# Shaping a nanobody against a DUF4102 domain-containing protein

Target, a DUF4102 domain-containing protein from Gammaproteobacteria: MKLCARQVAASRPMVTPYKMTDGGGLYLEVNTNGSKAWRMKYRFGGKEKRLSFGMYPLVSLADAPIIFRRVSHEYIYGSKKY

Starting nanobody, numbered sequentially like the target: QVQLVESGGGVVQPGRSLRLSCAASGSTSKINVMGWYRQAPGKQRELVASIIIIINSINYADSVKGRFTISRDNSKNTMYLQMNSLKPEDTAVYYCYANNIGDVTGPGEKSDSYWGQGTQVTVSS

Structure prediction before any mutation:
């Protein structure tokens, strides 16, 4: 289920950080101080790993999925042009 | 680590232009987001313009659209803000901002972010 602007606007910090998933391993993490960071899960070498690529709202709901796909293709699962 | 150094601020009359520069140095290869924020006295720091490098996406605050242009010179790790048709309400300290792509391990951990020290822009007759 993809995140929408209403869900994110309604979110509030809790006593521990929590996730709001956008699907496919992409999620927004709401920190205890109310900051919201984009994170993605990925697998490398048989292990699940996570990375962060920016903060909401500077990285928007529209841009985050695009960054997710680009990072997956070029940096994690993509060509050997590194 | 990354250091950000702003330049180009000053005092100008309304309607004039200024160009701000933000030079990034150090370990800059993982920077994904660069942008300009500003903070006027008694106000919260607000986003002015940003570039998301990996997808080449540029965004502007509504208050500056059509007047300000953000750009970047990859070869010099320098971001620019061209500020045309300046108004008194543009008076603020302007900060350069950068954020990395980076692995995270625990809850609440986020990739590194960096701020410049700020440069004053004053628009006054």
């Amino acid at each position: 289920m993809k995140l929408c602007a209403r869900q994110v606007a309604a979110s509030r910090p809790m006593v521990t950080p929590y996730k709001m998933t956008d699907g496919g391993g992409l999620y927004l993490e709401v920190n205890t101080n109310g900051s919201k960071a984009w994170r993605m899960k990925y697998r490398f070498g048989g292990k699940e790993k996570r990375l962060s690529f920016g903060m909401y709202p500077l990285v928007s709901l529209a841009d985050a999925p695009i960054i997710f796909r680009r990072v997956s293709h070029e940096y994690i699962y993509g060509s050997k042009k590194y | 680590q990354v250091q950000l150094v702003e330049s180009g601020g000053g005092v100008v009359q309304p309607g004039r232009s200024l160009r701000l520069s933000c030079a990034a140095s150090g370990s800059t290869s993982k920077i994904n987001v660069m942008g300009w924020y500003r903070q006027a006295p008694g106000k919260q720091r607000e986003l002015v313009a940003s570039i998301i490098i990996i997808i080449n996406s540029i965004n502007y605050a509504d208050s500056v659209k059509g007047r300000f242009t953000i750009s970047r010179d990859n070869s010099k790790n320098t971001m620019y803000l061209q500020m045309n048709s300046l108004k008194p309400e543009d008076t603020a300290v302007y900060y350069c901002y950068a954020n990395n792509i980076g692995d995270v391990t625990g809850p609440g951990e986020k990739s590194d972010s960096y701020w410049g020290q700020g440069t004053q822009v004053t628009v006054s007759s």

All structures and binding effects here are computed predictions, and none has been tested experimentally.

## The CDR2 patch and the CDR3 loop

The starting nanobody is the first reference. Its I52 and I55 lie against target D63 and I67, S57 hydrogen-bonds to target D63, and the E109 backbone bonds to target R39. Is the I52L/I55W/S57T/E109D mutant predicted to bind more tightly?

Result: No, far less tightly. No reliable binding arrangement emerges. Tryptophan may crowd the target helix, but any of the swaps could contribute.

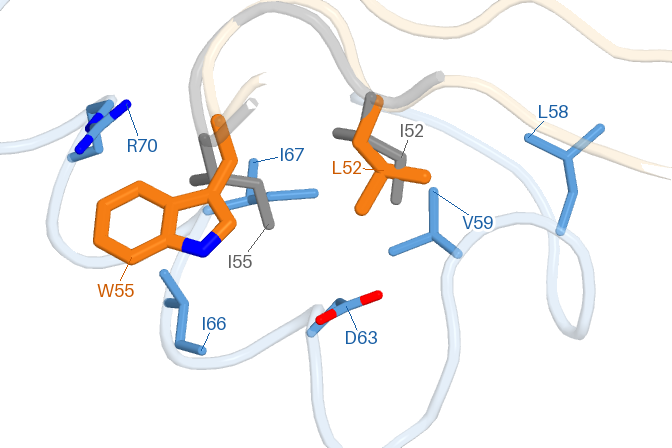
I55W and I52L near target V59, D63, I66 and I67, with old side chains gray, new ones orange and target residues blue. Dashes in these pictures mark polar contacts in a single prediction; the text follows the consensus of the predictions, so the two can differ.

Binder Y97 contacts target L58, I101 contacts target L51 and F53, and the G102 and V104 backbones pair with target S52 and R50. How does Y97M/I101H/G102I/V104P compare with the reference in predicted affinity?

Result: It falls far short. The binder shifts, both backbone pairings vanish, and I102 and P104 settle against target Y75. Proline lacks an amide hydrogen, which probably makes it a poor partner for this strand.

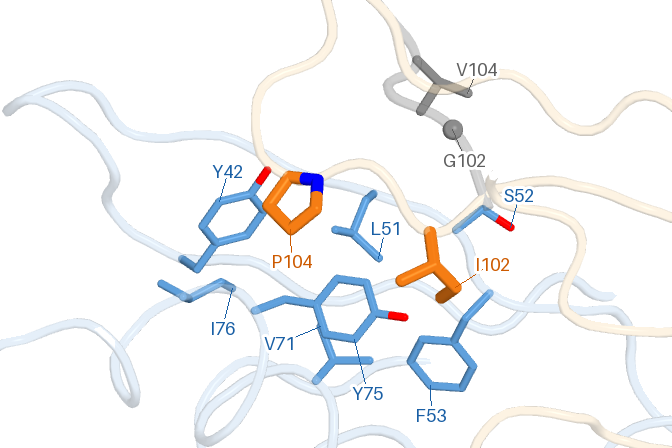
V104P and G102I with target Y42, F53, V71 and Y75.

Binder D103 hydrogen-bonds to target Y42 and forms a salt bridge with target K49, while S111 rests on target S52. Does D103E/S111G show enhanced predicted affinity?

Result: No, diminished. E103 keeps the salt bridge but loses the hydrogen bond, and G111 only grazes target S52. Glycine may also loosen the loop.

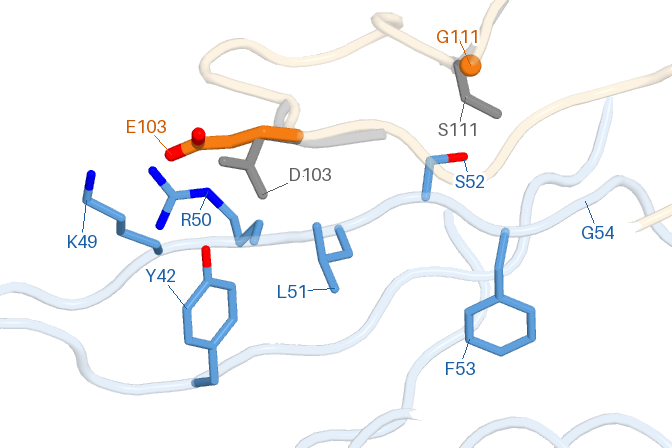
D103E and S111G with target Y42, K49 and S52.

Binder I55 sits against target D63, I66 and I67, and the G108 backbone bonds to target E29 and N31. Is I55M/G108I predicted to lose affinity?

Result: Yes, a great deal, and the model cannot place the binder confidently. Isoleucine may resist a backbone shape that glycine allows at 108, though the methionine could also be responsible.

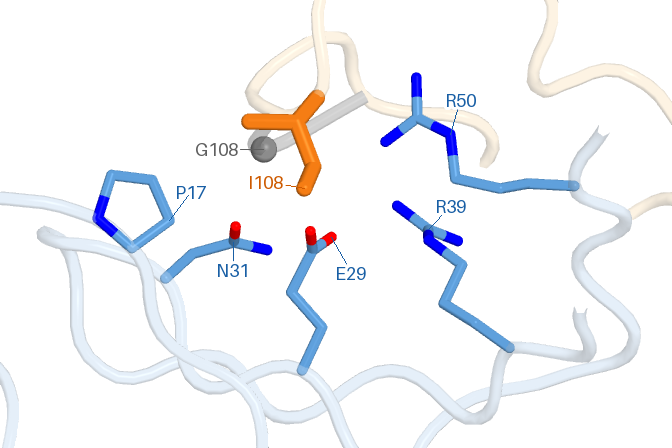
G108I with target P17, E29 and N31.

Binder I55 and S57 meet target D63, D103 engages target Y42 and K49, and V104 lies against target R39, R50 and L51. Is I55F/S57A/D103I/V104T predicted to bind more tightly?

Result: No, far less tightly, with no dependable complex to inspect. Removing the polar groups at 57 and 103 while reshaping both nonpolar contacts may weaken too many sites at once.

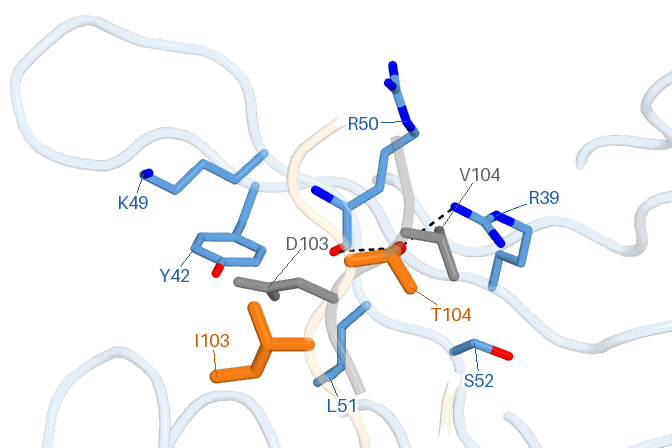
V104T and D103I with target R39, Y42, K49 and R50.

## Around target F53

Binder I55 touches target D63, I66 and I67, and I101 touches target L51 and F53. How does the predicted affinity of I55L/I101L compare with that of the reference?

Result: It falls far short. Both leucines keep those partners, and L101 adds target V71, so the contacts do not explain the drop. Isoleucine's branching near the backbone may matter at one or both sites.

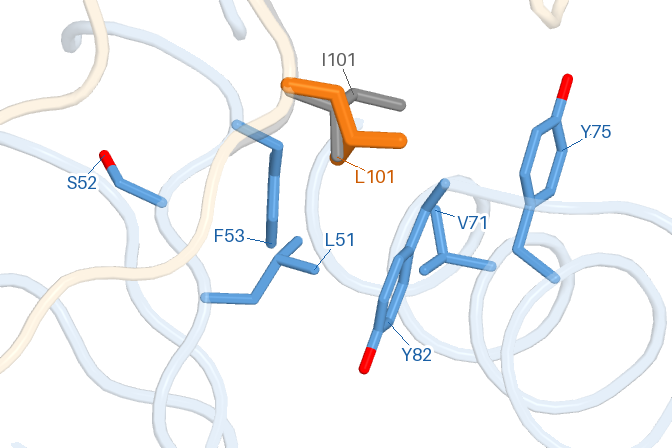
I101L with target L51, F53 and V71.

Binder I54 lies on target I67, R70 and V71, and I101 on target L51 and F53. The G106 backbone bonds to target R39, and that of G108 to target E29 and N31. Does I54V/I101R/G106P/G108D show enhanced predicted affinity?

Result: No, greatly diminished, and the binder's placement is uncertain. A charge in the nonpolar site at 101 and the loss of both flexible glycines are plausible causes.

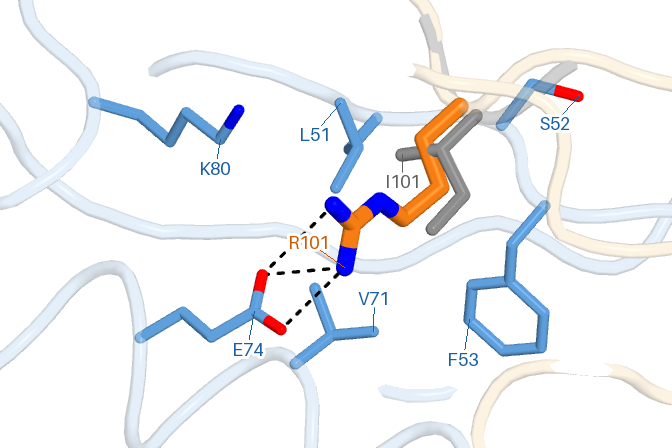
I101R with target L51, F53 and V71.

Binder S50 touches target L58, I101 and V104 share target L51, and S111 meets target S52. Is S50Y/I101L/V104T/S111A predicted to lose affinity?

Result: Yes, heavily, with no convincing bound structure. Tyrosine may be too large at 50, but I101L and V104T each appear in an earlier weakened mutant too.

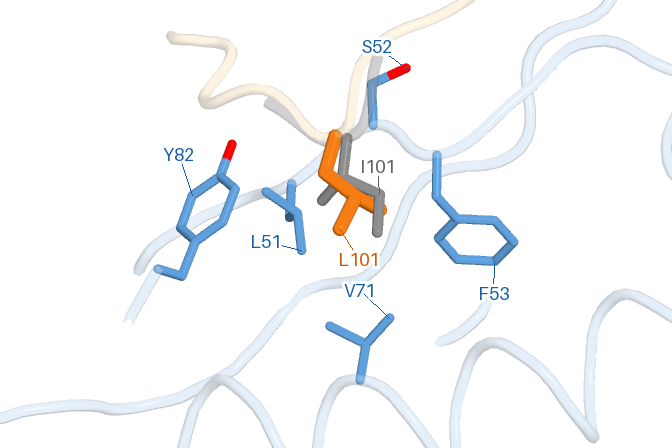
I101L with target L51, S52 and F53.

Binder N99 only brushes target F53, G54 and M55, and N100 brushes target S52 and F53. Is N99Y/N100L predicted to bind more tightly?

Result: Yes, more tightly, and it becomes the reference. Y99 spreads across target S52 through M55 and hydrogen-bonds to S52, displacing or replacing the contact from binder S111. L100 makes little contact, so the ring filling an underused surface is the likelier explanation, although neither swap is tried alone.

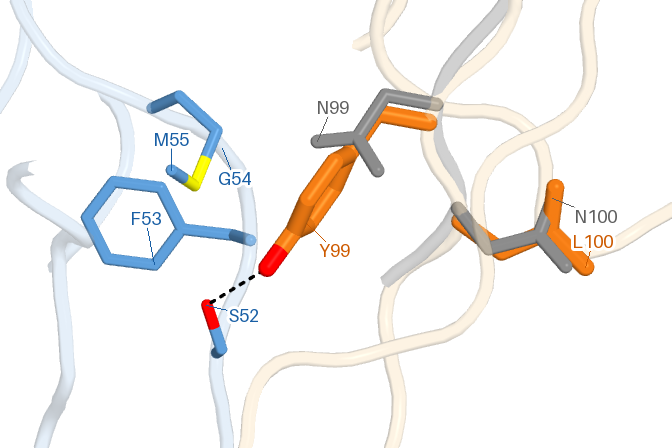
N99Y and N100L with target S52, F53, G54 and M55.

## The target strands and neighboring helices

Binder V104 pairs with the backbone of target R50 and touches target R39 and L51, while G108 bonds to target E29 and N31. How does V104G/G108Y compare with the new reference in predicted affinity?

Result: It falls short. G104 trades its contacts for a backbone bond to target R39. Y108 lies against target P17, E29 and N31 without the old hydrogen bonds, and binder D103, G106 and P107 lose contacts too. The loop appears to be reseated less favorably.

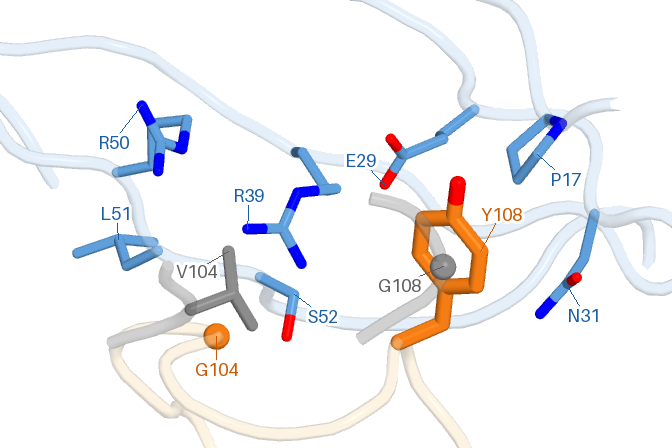
G108Y and V104G with target P17, E29, N31, R39 and R50.

Binder K30 skims target Y75, and D103 hydrogen-bonds to target Y42. Does K30R/D103E show enhanced predicted affinity?

Result: No, comparable, so the reference stays. R30 reaches target Y82, while E103 gives up its hydrogen bond. The effects may cancel, or that bond may matter little, which would point toward S111G in the earlier D103E mutant.

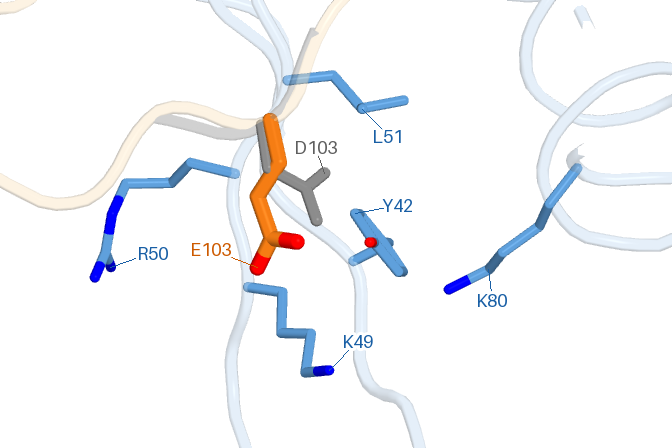
D103E with target Y42, K49, R50 and L51.

Binder I52 and I55 cover target D63, I67 and their neighbors, D103 bonds to target Y42, and G108 bonds to target E29 and N31. Is I52M/I55Y/D103F/G108R predicted to lose affinity?

Result: Yes, a large amount. F103 finds target K49, L51 and Y82, but M52 retains only target D63, Y55 loses target R70, and R108 holds no lasting contact. The added surface seems not to compensate for disturbing CDR2 and the CDR3 turn.

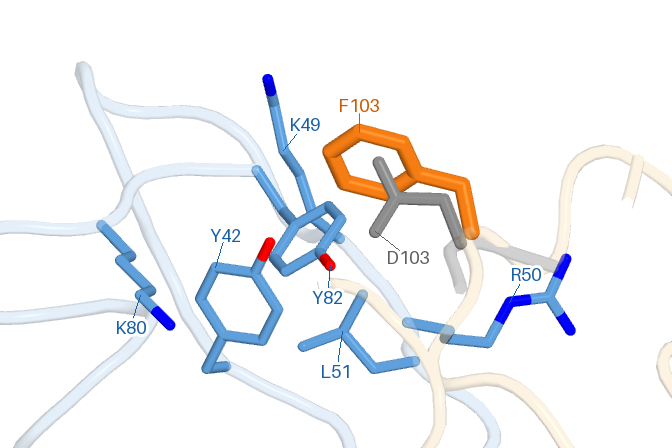
D103F with target Y42, K49, L51 and Y82.

Binder S50 touches target L58, and the G102 backbone pairs with target S52. Is S50A/G102L predicted to bind more tightly?

Result: No, about as tightly, and the swaps are not kept. Both interactions survive amid small contact changes nearby. Alanine is close to serine in size, and position 102 apparently works through its backbone, leaving some freedom in the side chain.

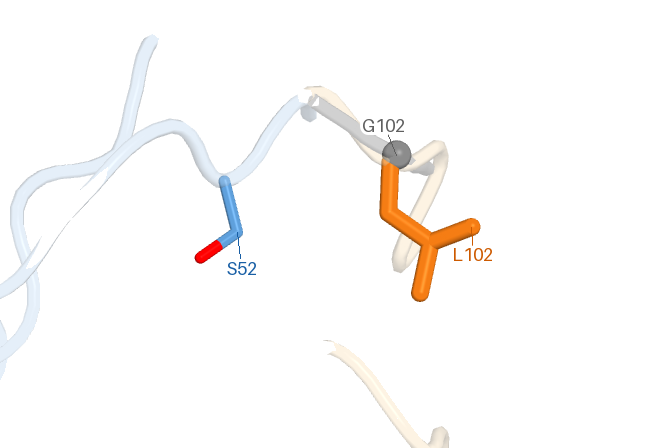
G102L with target S52.

## The S52–M55 stretch and the edges of the interface

Binder N32 bonds to the backbone of target F53, I52 and I55 share target D63 and I67, and Y99 covers target S52 through M55. How does N32D/I52V/I55R/Y99F compare with the reference in predicted affinity?

Result: It falls far short, yielding no trustworthy complex. D32 and F99 each lose a hydrogen-bond donor, and R55 puts a charge in a largely nonpolar patch. Their effects cannot be separated.

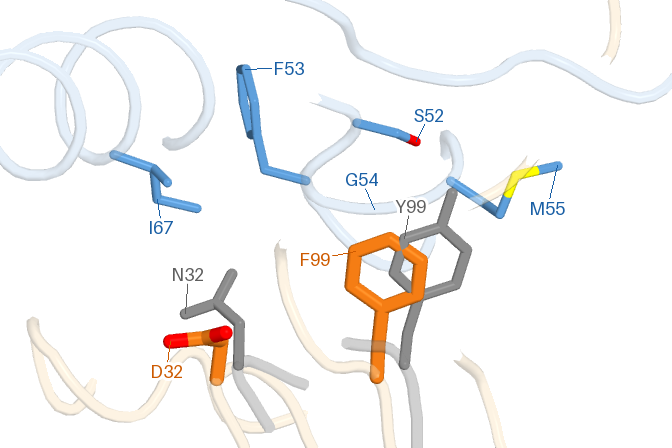
Y99F and N32D with target S52, F53, G54 and M55.

Binder Y99 hydrogen-bonds to target S52 and lies along target F53 through M55, while P107 rests on target P17. Does Y99H/P107K show enhanced predicted affinity?

Result: No, diminished. H99 keeps the tyrosine's contacts and adds a bond to the backbone of target G54. K107 finds no stable partner, and binder G106 and G108 each lose a backbone bond. This suggests that the proline helps shape the turn.

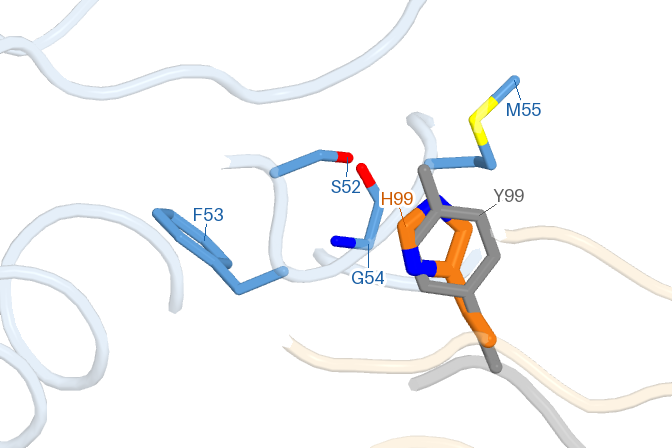
Y99H with target S52, F53, G54 and M55.

Binder S57 hydrogen-bonds to target D63, E109 grazes target E29 and R39, K110 lies on target M55, and S113 has no consistent partner. Is S57K/E109D/K110N/S113E predicted to lose affinity?

Result: No, it gains affinity, and all the swaps enter the reference. K57 forms a salt bridge with target D63, and the D109 backbone bonds to target R39, while binder G106 loses its bond there. N110 and E113 touch the target only lightly. The charge pair is a plausible source of the gain, but it is not isolated.

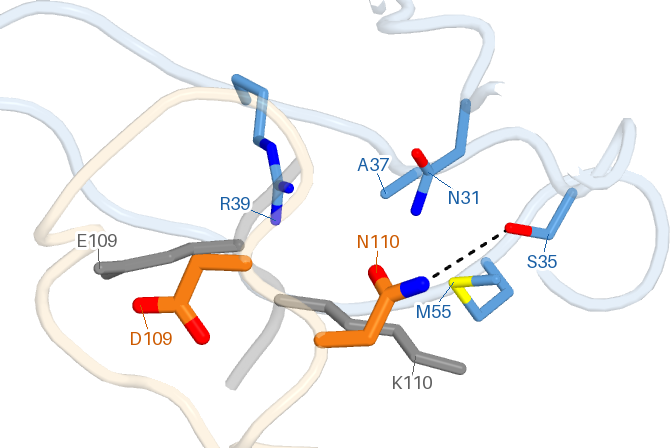
K110N and E109D with target N31, S35, A37, R39 and M55.

Binder V33 touches target L58, K57 pairs with target D63, Y99 covers target S52 through M55, and N110 lightly meets target R39 and its surroundings. Is V33S/K57L/Y99N/N110K predicted to bind more tightly than the updated reference?

Result: No, far less tightly. The binder moves, L57 meets target I67, and N99 keeps only target S52. Binder positions 33, 37 and 50 all lose their hold on target L58. Losing the ring, the salt bridge and a nonpolar contact together probably undermines the fit.

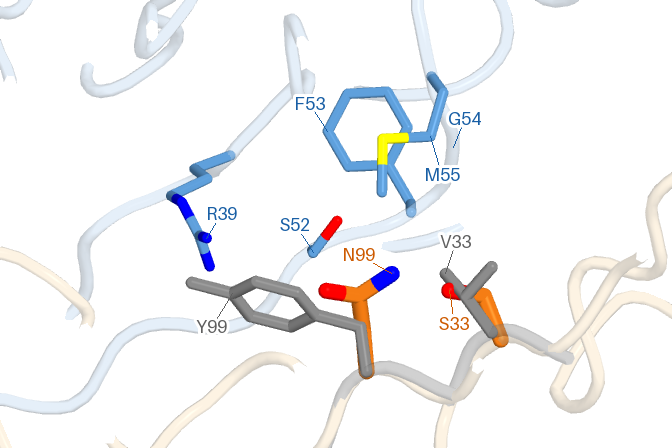
Y99N and V33S with target S52, F53, G54 and M55.

Binder S50 meets target L58, Y99 spans target S52 through M55, D103 bonds to target Y42, and P107 sits on target P17. How does S50G/Y99L/D103N/P107G compare with the reference in predicted affinity?

Result: It falls far short. The binder repositions, L99 retains only target F53, and G50, N103 and G107 make little or no contact. Leucine cannot supply the ring's hydrogen bond, and glycine at 107 probably slackens the turn.

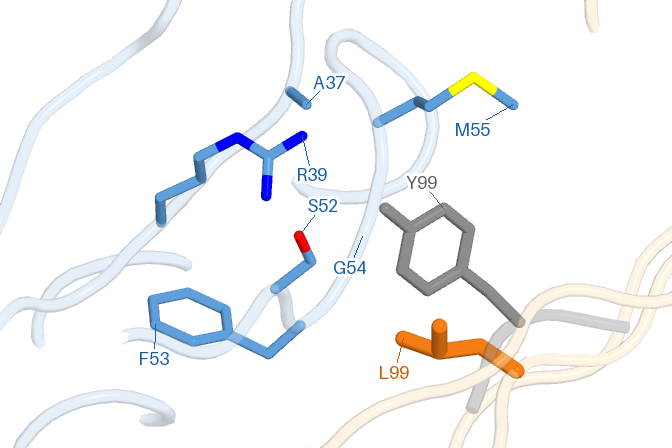
Y99L with target S52, F53, G54 and M55.

## What this target wants from a binder

The best design carries S57K, N99Y, N100L, E109D, K110N and S113E. It is predicted to bind far better than the starting nanobody, with a confidently modeled interface.

Final sequence: QVQLVESGGGVVQPGRSLRLSCAASGSTSKINVMGWYRQAPGKQRELVASIIIIINKINYADSVKGRFTISRDNSKNTMYLQMNSLKPEDTAVYYCYAYLIGDVTGPGDNSDEYWGQGTQVTVSS

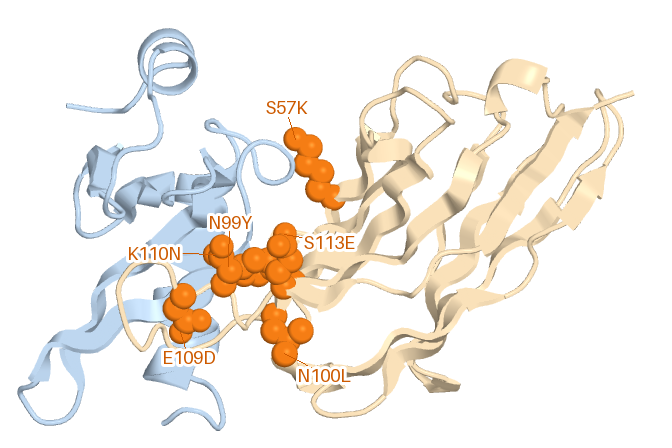
The whole final complex, with the target pale blue, the binder pale orange and side chains that differ from the start shown as orange spheres.

The predictions favor nonpolar cover for the target's helical patch around I67 and V71, supplied by binder I52, I54, I55 and I101. Every mutant replacing one of these isoleucines is predicted to be far weaker, though none changes one alone. Beside them, a positive side chain at binder 57 suits target D63. Binder V33, Y37, L47, S50 and Y97 surround target L58, with a small residue appearing best at 50.

Along target S52 through M55, the predictions favor a ring that can hydrogen-bond at binder 99, with tyrosine the best seen, while binder N32 bonds to the F53 backbone. Binder 102 and V104 pair with the backbones of target S52 and R50. Beyond them, binder P107, G108 and D109 hold the turn against target P17, E29, N31 and R39.

Leucine at binder 102 and glutamate at 103 can be tolerated. The predictions argue against bulky or charged replacements for the isoleucines, proline or glycine at 104, a small side chain at 99, and disturbing P107 or G108.